# Designing a nanobody against nucleoid-associated protein Q31a_53790

Our target was nucleoid-associated protein Q31a_53790: MFKNLNGLAQLMRNAGSMGERVKEMREELAAELATGSAGGDMVIVEINGVGQVMSLRISPELFDKNDQEMLEELIPAAMNEALTKVRKLSVEKMRQITGGIDLPGLDDALSSL

The starting nanobody, numbered sequentially along its chain, was: EVQLVESGGGLVQPGGSLTLSCAASGFTVSSYSMAWYRQAPGKKRELVAGIMKSGRPFYMDSVKGRFTISRDNAKNSVYLQMNSLRAEDTAVYYCATELGGPPGLGPGGDWQALWGQGTLVTVSS

Modelled complex:
């Protein structure tokens, strides 16, 4: 049991403030878009900062080739590019929330997601 | 180190031919679908031709019948034979994977296509 009630109260206030900042982070990320593409403009994917896929566009030239294998290669490539950008957005936003404080292991943990 | 290095670009007259080479190091080209892209000044990068992991080639309509892609697994290389070149083929040509790079690349995963530095092809009189 904490013998120092001021320390416990401060810990609970810091946790509450962090929870509010995390909520704000998710709202800001949801409004940001990351774009991935493959085959140049043949496949274009938009994913928002919380990982929702917003659109998938396939060029008429690619569609008219009627080539399933080509689609099955290009779509994941575009998706993976967008997802990499989403991860970078999340890392950048977390650093803003922490005020630039270097937290041990945070960069490695976020990069491994 | 994992990389792709293009070579074989140069100046050629309309109707001429060039062979581009793409040498891979640090990974096996037959494990990935490989593609050639090009980017002309002021234009977006566009897909030109590719070769699937299976070895099956494909070509965009703008180059079909004039360009041939091939893969040499022993040399770990991909080639683009370009015939009947036109002024419109002037561009920097890039070799790339269509999937994310080989395992172990980059922090957090290997989800990025691997690109070479490019080789310039100029078709002019």
């Amino acid at each position: 049991m904490f013998k120092n009630l001021n320390g416990l109260a401060q810990l609970m206030r810091n946790a509450g403030s962090m929870g509010e900042r995390v909520k704000e982070m998710r709202e800001e990320l949801a409004a940001e878009l990351a774009t991935g593409s493959a085959g140049g403009d043949m496949v274009i994917v938009e994913i928002n900062g919380v990982g929702q896929v917003m659109s998938l566009r396939i060029s008429p030239e690619l569609f008219d080739k009627n080539d399933q294998e080509m689609l099955e290669e290009l779509i994941p490539a575009a998706m993976n590019e967008a997802l990499t950008k989403v991860r970078k957005l999340s890392v950048e936003k977390m650093r803003q929330i922490t005020g630039g404080i270097d937290l041990p292991g945070l960069d490695d943990a976020l990069s491994s997601l | 180190e994992v990389q792709l290095v293009e070579s074989g670009g140069g100046l050629v007259q309309p109707g001429g031919s060039l062979t581009l080479s793409c040498a891979a190091s640090g990974f096996t080209v037959s494990s990935y679908s490989m593609a050639w892209y090009r980017q002309a000044p002021g234009k977006k990068r566009e897909l030109v031709a590719g070769i699937m992991k299976s070895g099956r080639p494909f070509y965009m309509d703008s180059v079909k019948g004039r360009f041939t892609i091939s893969r040499d697994n022993a040399k770990n290389s991909v080639y683009l034979q370009m015939n009947s070149l036109r002024a419109e083929d002037t561009a920097v040509y890039y070799c790339a994977t269509e999937l994310g790079g080989p395992p172990g690349l980059g922090p957090g995963g290997d989800w990025q296509a691997l690109w070479g530095q490019g080789t310039l092809v100029t078709v002019s009189s």

Every structure and every change in binding described here was predicted by computation, and none was measured.

## 1. M52E and G108A

Within the binder, the M52E and G108A substitutions sharply decreased predicted affinity for the target. In the parent, meaning the best design so far, Met52 of CDR2 lay against the target's Glu69 and Met70, while Gly108 of CDR3 had no lasting contact. The variant could not be placed reliably on the target. We might suspect repulsion between the new glutamate and target Glu69, but this pairing could not separate the two substitutions.

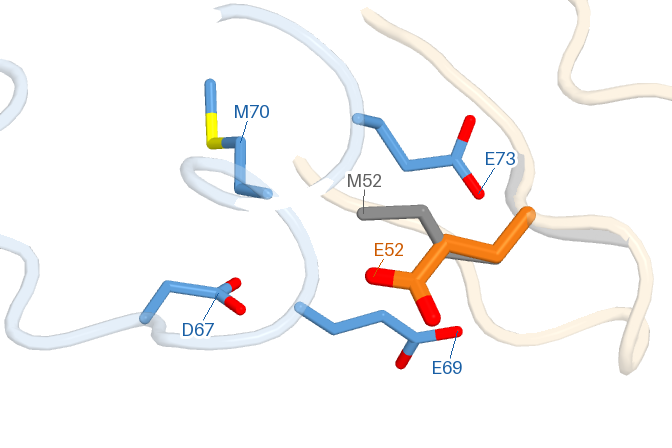
M52E is laid onto the parent's pose, with the old side chain gray, the new one orange, and target Asp67, Glu69, Met70 and Glu73 blue. Each close-up shows one of several predicted models, with close polar atoms joined by dashes; the description keeps to bonds found in a majority of the models.

## 2. S33K and R56H

With S33K and R56H, the computed affinity of the binder for the target fell steeply. Consider what these residues had been doing. Ser33, in CDR1, hydrogen-bonded to target Glu73, and Arg56, in CDR2, formed salt bridges with target Asp67 and Glu69. No dependable binding arrangement emerged for the variant. Lysine might seem a natural partner for an acidic surface, but it is much longer than serine and may not have fitted.

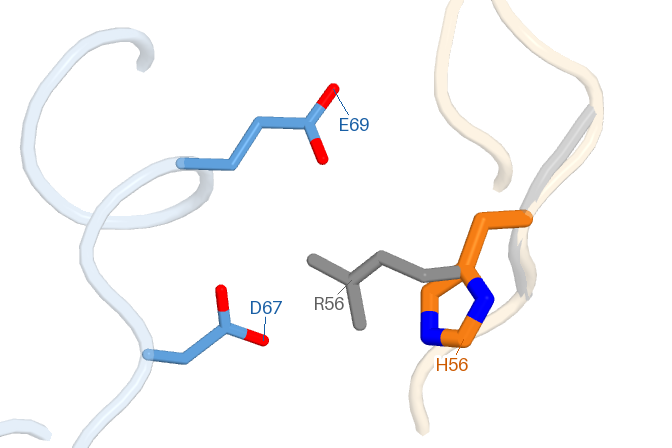
R56H is overlaid on the parent's pose beside target Asp67 and Glu69.

## 3. E98F and G108S

The short version for E98F with G108S: likely worse binding. Both substitutions fell in CDR3, where Glu98 had rested against target Leu74 and Gly108 had no regular partner. An aromatic ring beside a leucine sounds reasonable, yet the variant's position on the target became uncertain. Perhaps phenylalanine was too bulky, or perhaps the loop needed glycine's flexibility.

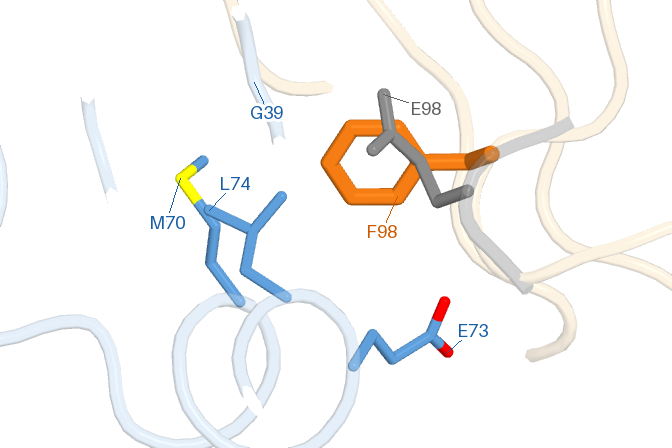
E98F is shown with target Gly39, Met70, Glu73 and Leu74.

## 4. M52N

Introduced into this binder, M52N was a major setback for predicted binding. This time we had a lone substitution, and it was enough to leave the complex without a trustworthy pose. Asparagine is shorter and more polar than methionine, so it probably could not reproduce the packing against target Glu69 and Met70. That suggested charge need not have been the whole problem with glutamate earlier.

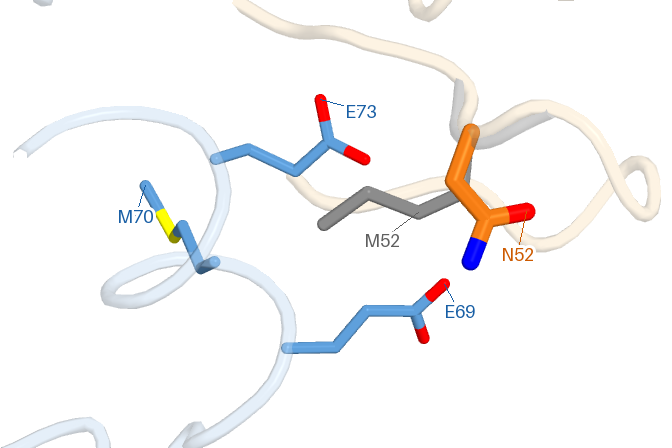
M52N is laid onto the parent's pose near target Glu69, Met70 and Glu73.

## 5. F58I and Q112L

Together, F58I and Q112L decreased the binder's modelled affinity. Phe58 of CDR2 had leaned on target Met70, whereas Gln112 of CDR3 had only grazed target Thr84. Afterward, the binding geometry was unresolved. Aromatic rings pack well with methionine, which made the lost phenylalanine my leading suspect, although neither substitution was tried alone.

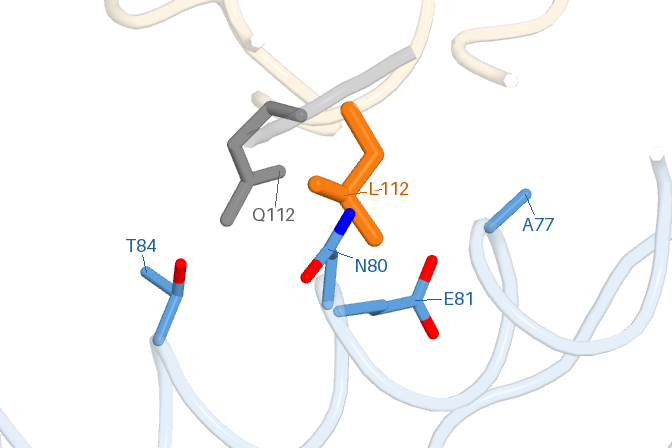
Q112L appears with target Ala77, Asn80, Glu81 and Thr84.

## 6. R56H

With R56H alone, the expected affinity fell. Histidine is shorter than arginine and mostly uncharged at neutral pH, so it was presumably a poor partner for target Asp67 and Glu69. No clear pose replaced the salt-bridged one. Notice that the drop was smaller than in variant 2, which implied that S33K had done harm of its own there.

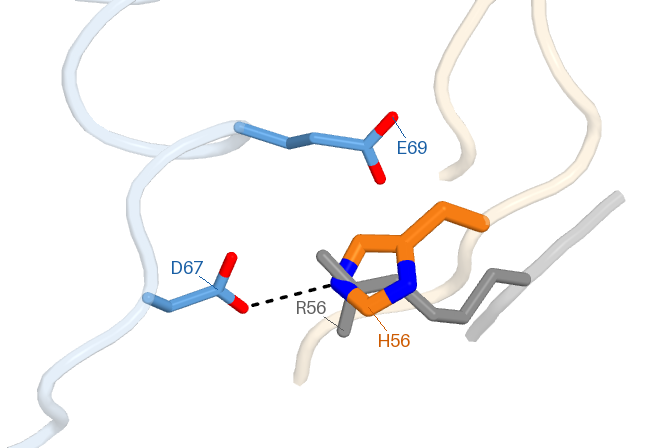
R56H is seen alongside target Asp67 and Glu69.

## 7. E98L and G108S

In short, the prediction for E98L with G108S was little or no change. The binder's Leu98 kept the contact with target Leu74 and added packing against Glu73, while its Ser108 just brushed target Ser111. Variant 3 had also contained G108S, so we could compare them directly: leucine suited position 98 better than phenylalanine did. The starting design remained the parent.

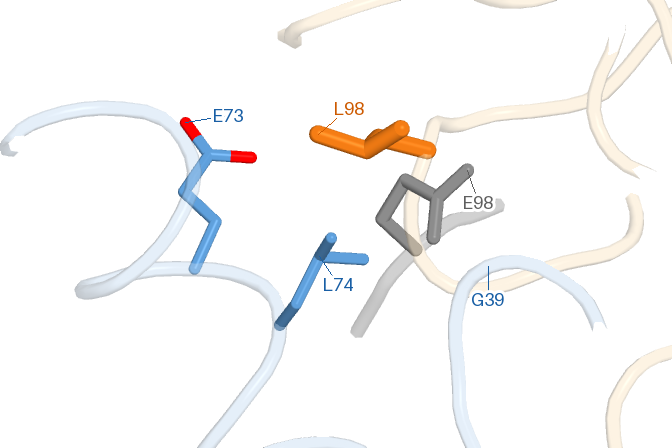
E98L is shown among target Gly39, Glu73 and Leu74.

## 8. L99S and G109Q

Introduced together into CDR3, L99S and G109Q were an improvement for predicted binding. The binder's Leu99 had only skimmed target Glu73, and Ser99 made similarly faint contact with Glu73, Ala77 and Asn80. Binder position 109 had no stable partner before or after. A small polar residue may have sat more comfortably by this largely polar surface, but the contacts did not really explain the gain. Both substitutions were carried forward.

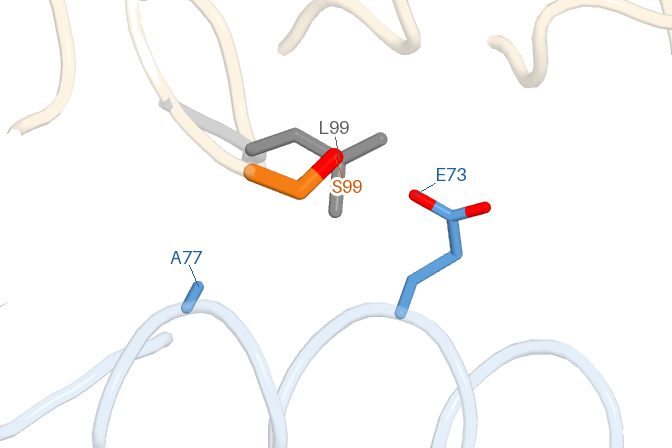
L99S is drawn with target Glu73 and Ala77.

## 9. G108S and Q112N

Within the new parent, G108S and Q112N lowered computed affinity. Binder residue 108 traded glancing contacts with target Thr84 and Arg87 for equally light ones with target Ser111 and Ser112. The binder's Asn112, although shorter than glutamine, still packed against Thr84. These small differences offered no clear reason for the loss.

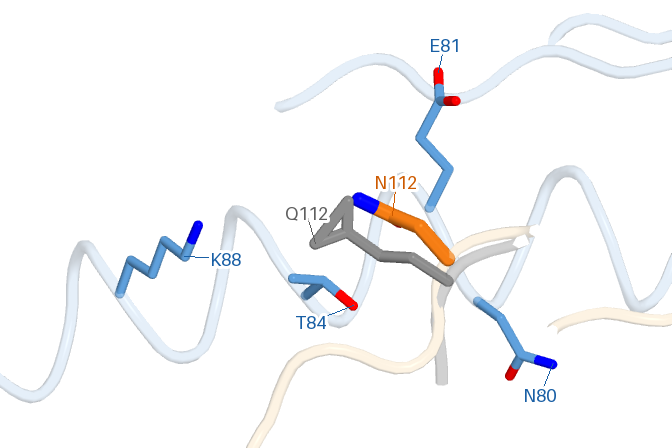
Q112N appears beside target Asn80, Glu81, Thr84 and Lys88.

## 10. W111D

With W111D, the binder's predicted affinity dropped. Trp111 of CDR3 had rested on target Asn80 and Leu83. Aspartate kept Asn80, lost Leu83, and both packed against and formed a salt bridge with target Arg87. Why would a new salt bridge fail to help? Exposed ion pairs compete with water, and this one may not have repaid the loss of nonpolar contact.

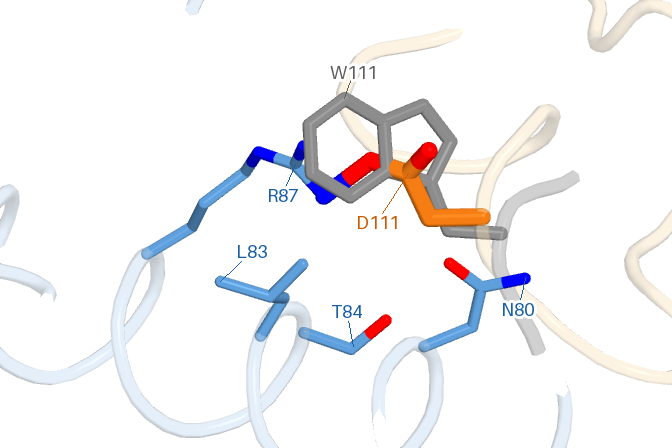
W111D is shown with target Asn80, Leu83, Thr84 and Arg87.

## 11. M52N and S99K

The short version for M52N with S99K: much worse predicted binding. The variant gave up the methionine that lay against target Glu69 and Met70, and put a long lysine where serine had lightly met target Glu73, Ala77 and Asn80. It had no convincing placement. M52N had already been very costly alone, so we learned only that lysine did not rescue it.

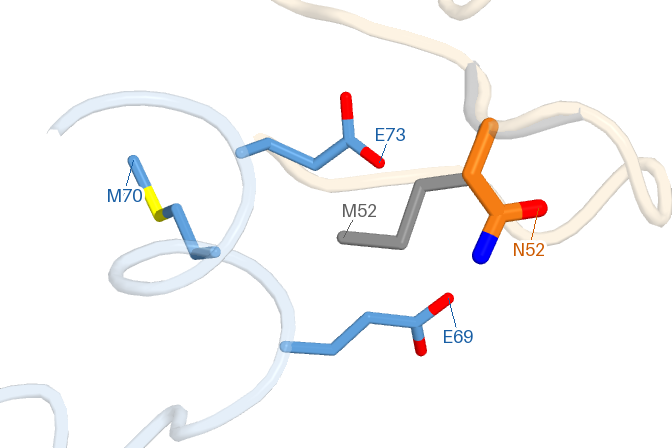
M52N is superimposed on the parent's pose with target Glu69, Met70 and Glu73.

## 12. E98L and Q109G

In this binder, E98L with Q109G was a step forward for modelled binding. Leu98 packed against target Leu74, as glutamate had, and the restored Gly109 made no steady contact. Elsewhere, the binder's framework Asp61 gained packing and a backbone hydrogen bond with target Glu61, while its Gln112 lost contact with target Thr84.

Leucine plausibly matched Leu74 better and removed a negative charge near an acidic helix. But E98L had been part of a neutral pair before, and glycine may have helped by freeing the loop, so neither earned sole credit. This variant became the parent.

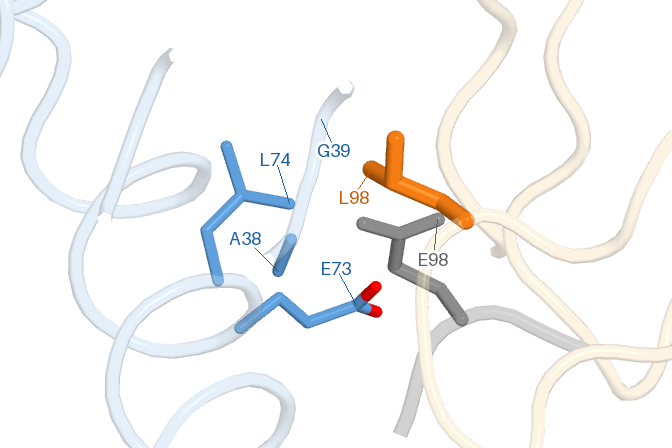
E98L is drawn with target Ala38, Gly39, Glu73 and Leu74.

## 13. P107D

Within the binder, P107D did not appreciably alter expected affinity. Pro107 of CDR3 had made only marginal contact with target Arg87 and Ser111, and aspartate made none that persisted. Apparently there was little to lose here in this pose. The parent kept its proline.

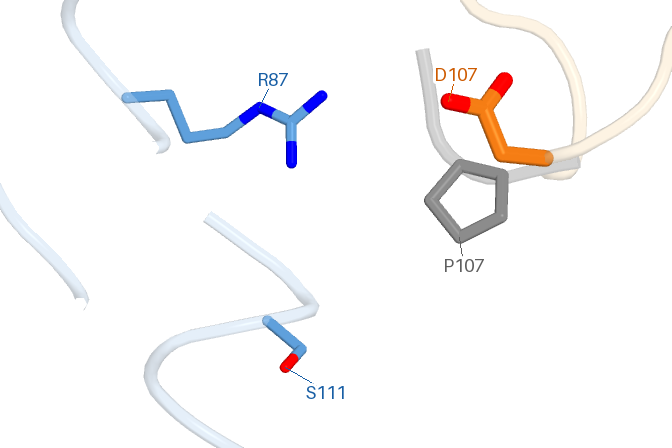
P107D appears with target Arg87 and Ser111.

## 14. W111L

With W111L, the predicted affinity of the binder for the target rose. Where tryptophan had packed against target Asn80, leucine lay against Glu81 and hydrogen-bonded to it through its own backbone. The pose also shifted. Binder Ser54 gained a hydrogen bond to target Glu69, and binder Gly109 and Asp110 formed backbone-to-backbone hydrogen bonds with target Ala77 and Ser37, respectively.

My reading was that a smaller nonpolar side chain let CDR3 settle against the target. Smaller size alone seemed insufficient, given how aspartate had fared. W111L was carried forward.

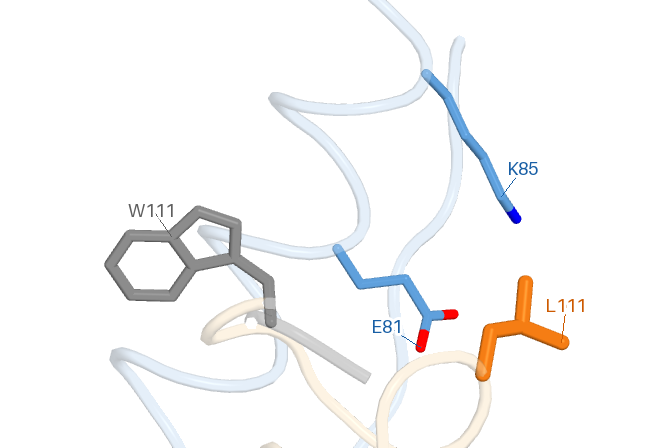
W111L is shown with target Glu81 and Lys85, with the old binder laid onto the new pose.

## 15. Y59I and L111F

The verdict on Y59I with L111F: likely worse binding. In CDR2, Ile59 preserved tyrosine's backbone hydrogen bond to target Lys65. The binder's Phe111, however, lost leucine's hold on target Glu81, and its neighbors Gly109 and Asp110 lost their bonds to target Ala77 and Ser37. Framework Tyr37 gained a hydrogen bond to the backbone of target Gly39. The pattern pointed toward the aromatic ring unsettling CDR3, though Y59I could have contributed.

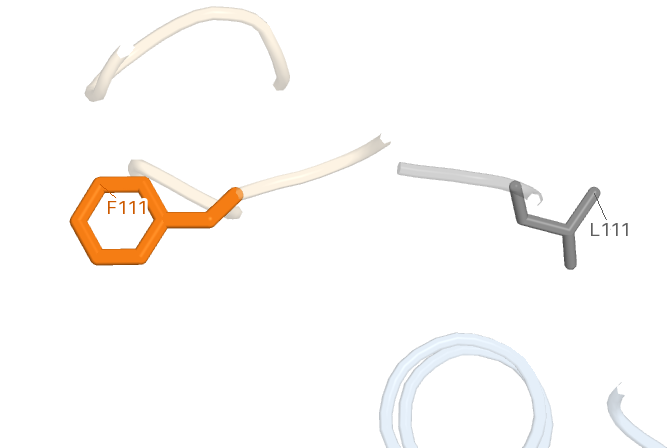
L111F is shown with the old binder laid onto the new pose and no target residue near enough to draw.

## 16. D110H

Introduced into the parent, D110H was a setback for computed binding. Asp110 of CDR3 had been busy: it hydrogen-bonded to target Ser37 and the backbone of Gly39 and Gly40, packed against Ala38, and used its own backbone to bond with Ser37 and Glu81. Histidine kept none of this. Hydrogen bonds from binder Ser54, Gly109 and Leu111 also disappeared, and Leu111 picked up target Asn80. A compact carboxylate readily accepts hydrogen bonds from backbone amides, so aspartate had probably anchored the loop.

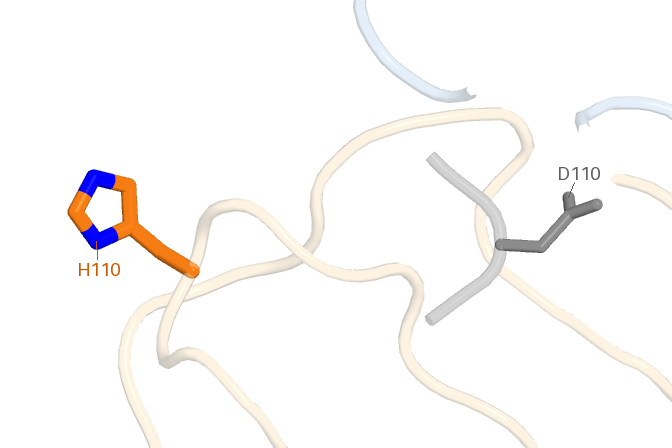
D110H appears with the old binder overlaid on the new pose and no target residue within drawing range.

## 17. S33G and Y59F

Within the binder, S33G and Y59F greatly decreased predicted affinity. Gly33 lacked the hydroxyl that had bonded to target Glu73, while Phe59 retained the backbone bond to target Lys65. The pose moved, and binder Gly109 and Asp110 let go of target Ala77 and Ser37. New contacts from binder Tyr37, Met60 and Leu98 to target Gly39, Met70 and Glu73, respectively, did not compensate. Losing the serine looked the likelier cause, but it was not isolated.

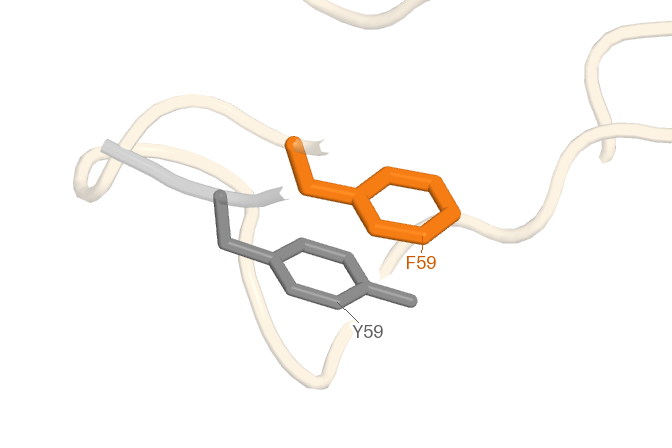
Y59F is shown with no target residue close enough to be drawn.

## What this target wants from a binder

The best design was variant 14, which carried E98L, L99S and W111L: EVQLVESGGGLVQPGGSLTLSCAASGFTVSSYSMAWYRQAPGKKRELVAGIMKSGRPFYMDSVKGRFTISRDNAKNSVYLQMNSLRAEDTAVYYCATLSGGPPGLGPGGDLQALWGQGTLVTVSS

It was predicted to bind far better than the start, with moderate confidence in the modelled interface.

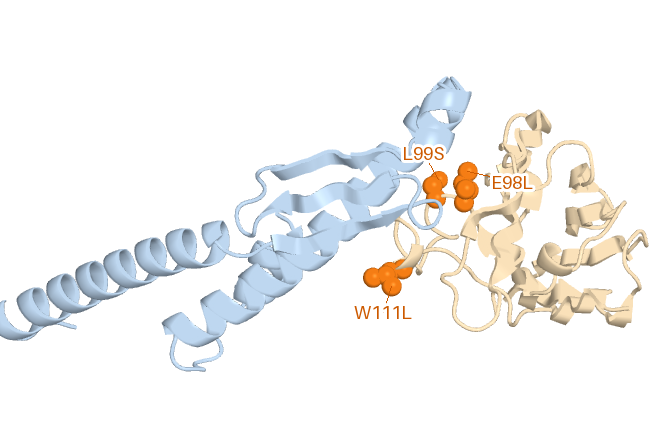
The whole final complex is shown with the target pale blue, the binder pale orange, and side chains that differ from the start as orange spheres.

So what did the predictions favor? Around the target's acidic stretch, they favored a long cation, binder Arg56, for Asp67 and Glu69, and small hydroxyl-bearing residues, with binder Ser33 and Ser99 bonding to Glu73 and binder Ser54 to Glu69. Target Met70 was best served by the binder's flexible, nonpolar Met52 and, probably, its aromatic Phe58. The framework added support that was never varied: Tyr37 and Leu47 met target Gly39, while Met60 and Asp61 met target Glu61 and Lys65.

In CDR3, the predictions favored leucine at 98 against target Leu74, leucine at 111 against target Glu81, and aspartate at 110 for the target's Ser37 to Gly40 segment.

They argued against short polar or acidic residues at binder position 52, histidine at 56 or 110, aspartate at 111, and aromatic rings at 98 or 111. Replacing binder Ser33 also looked costly, though it was only tried in pairs. Overall, they preferred an intact set of CDR1 and CDR2 contacts and a CDR3 whose modest side chains seemed to let its backbone reach the target.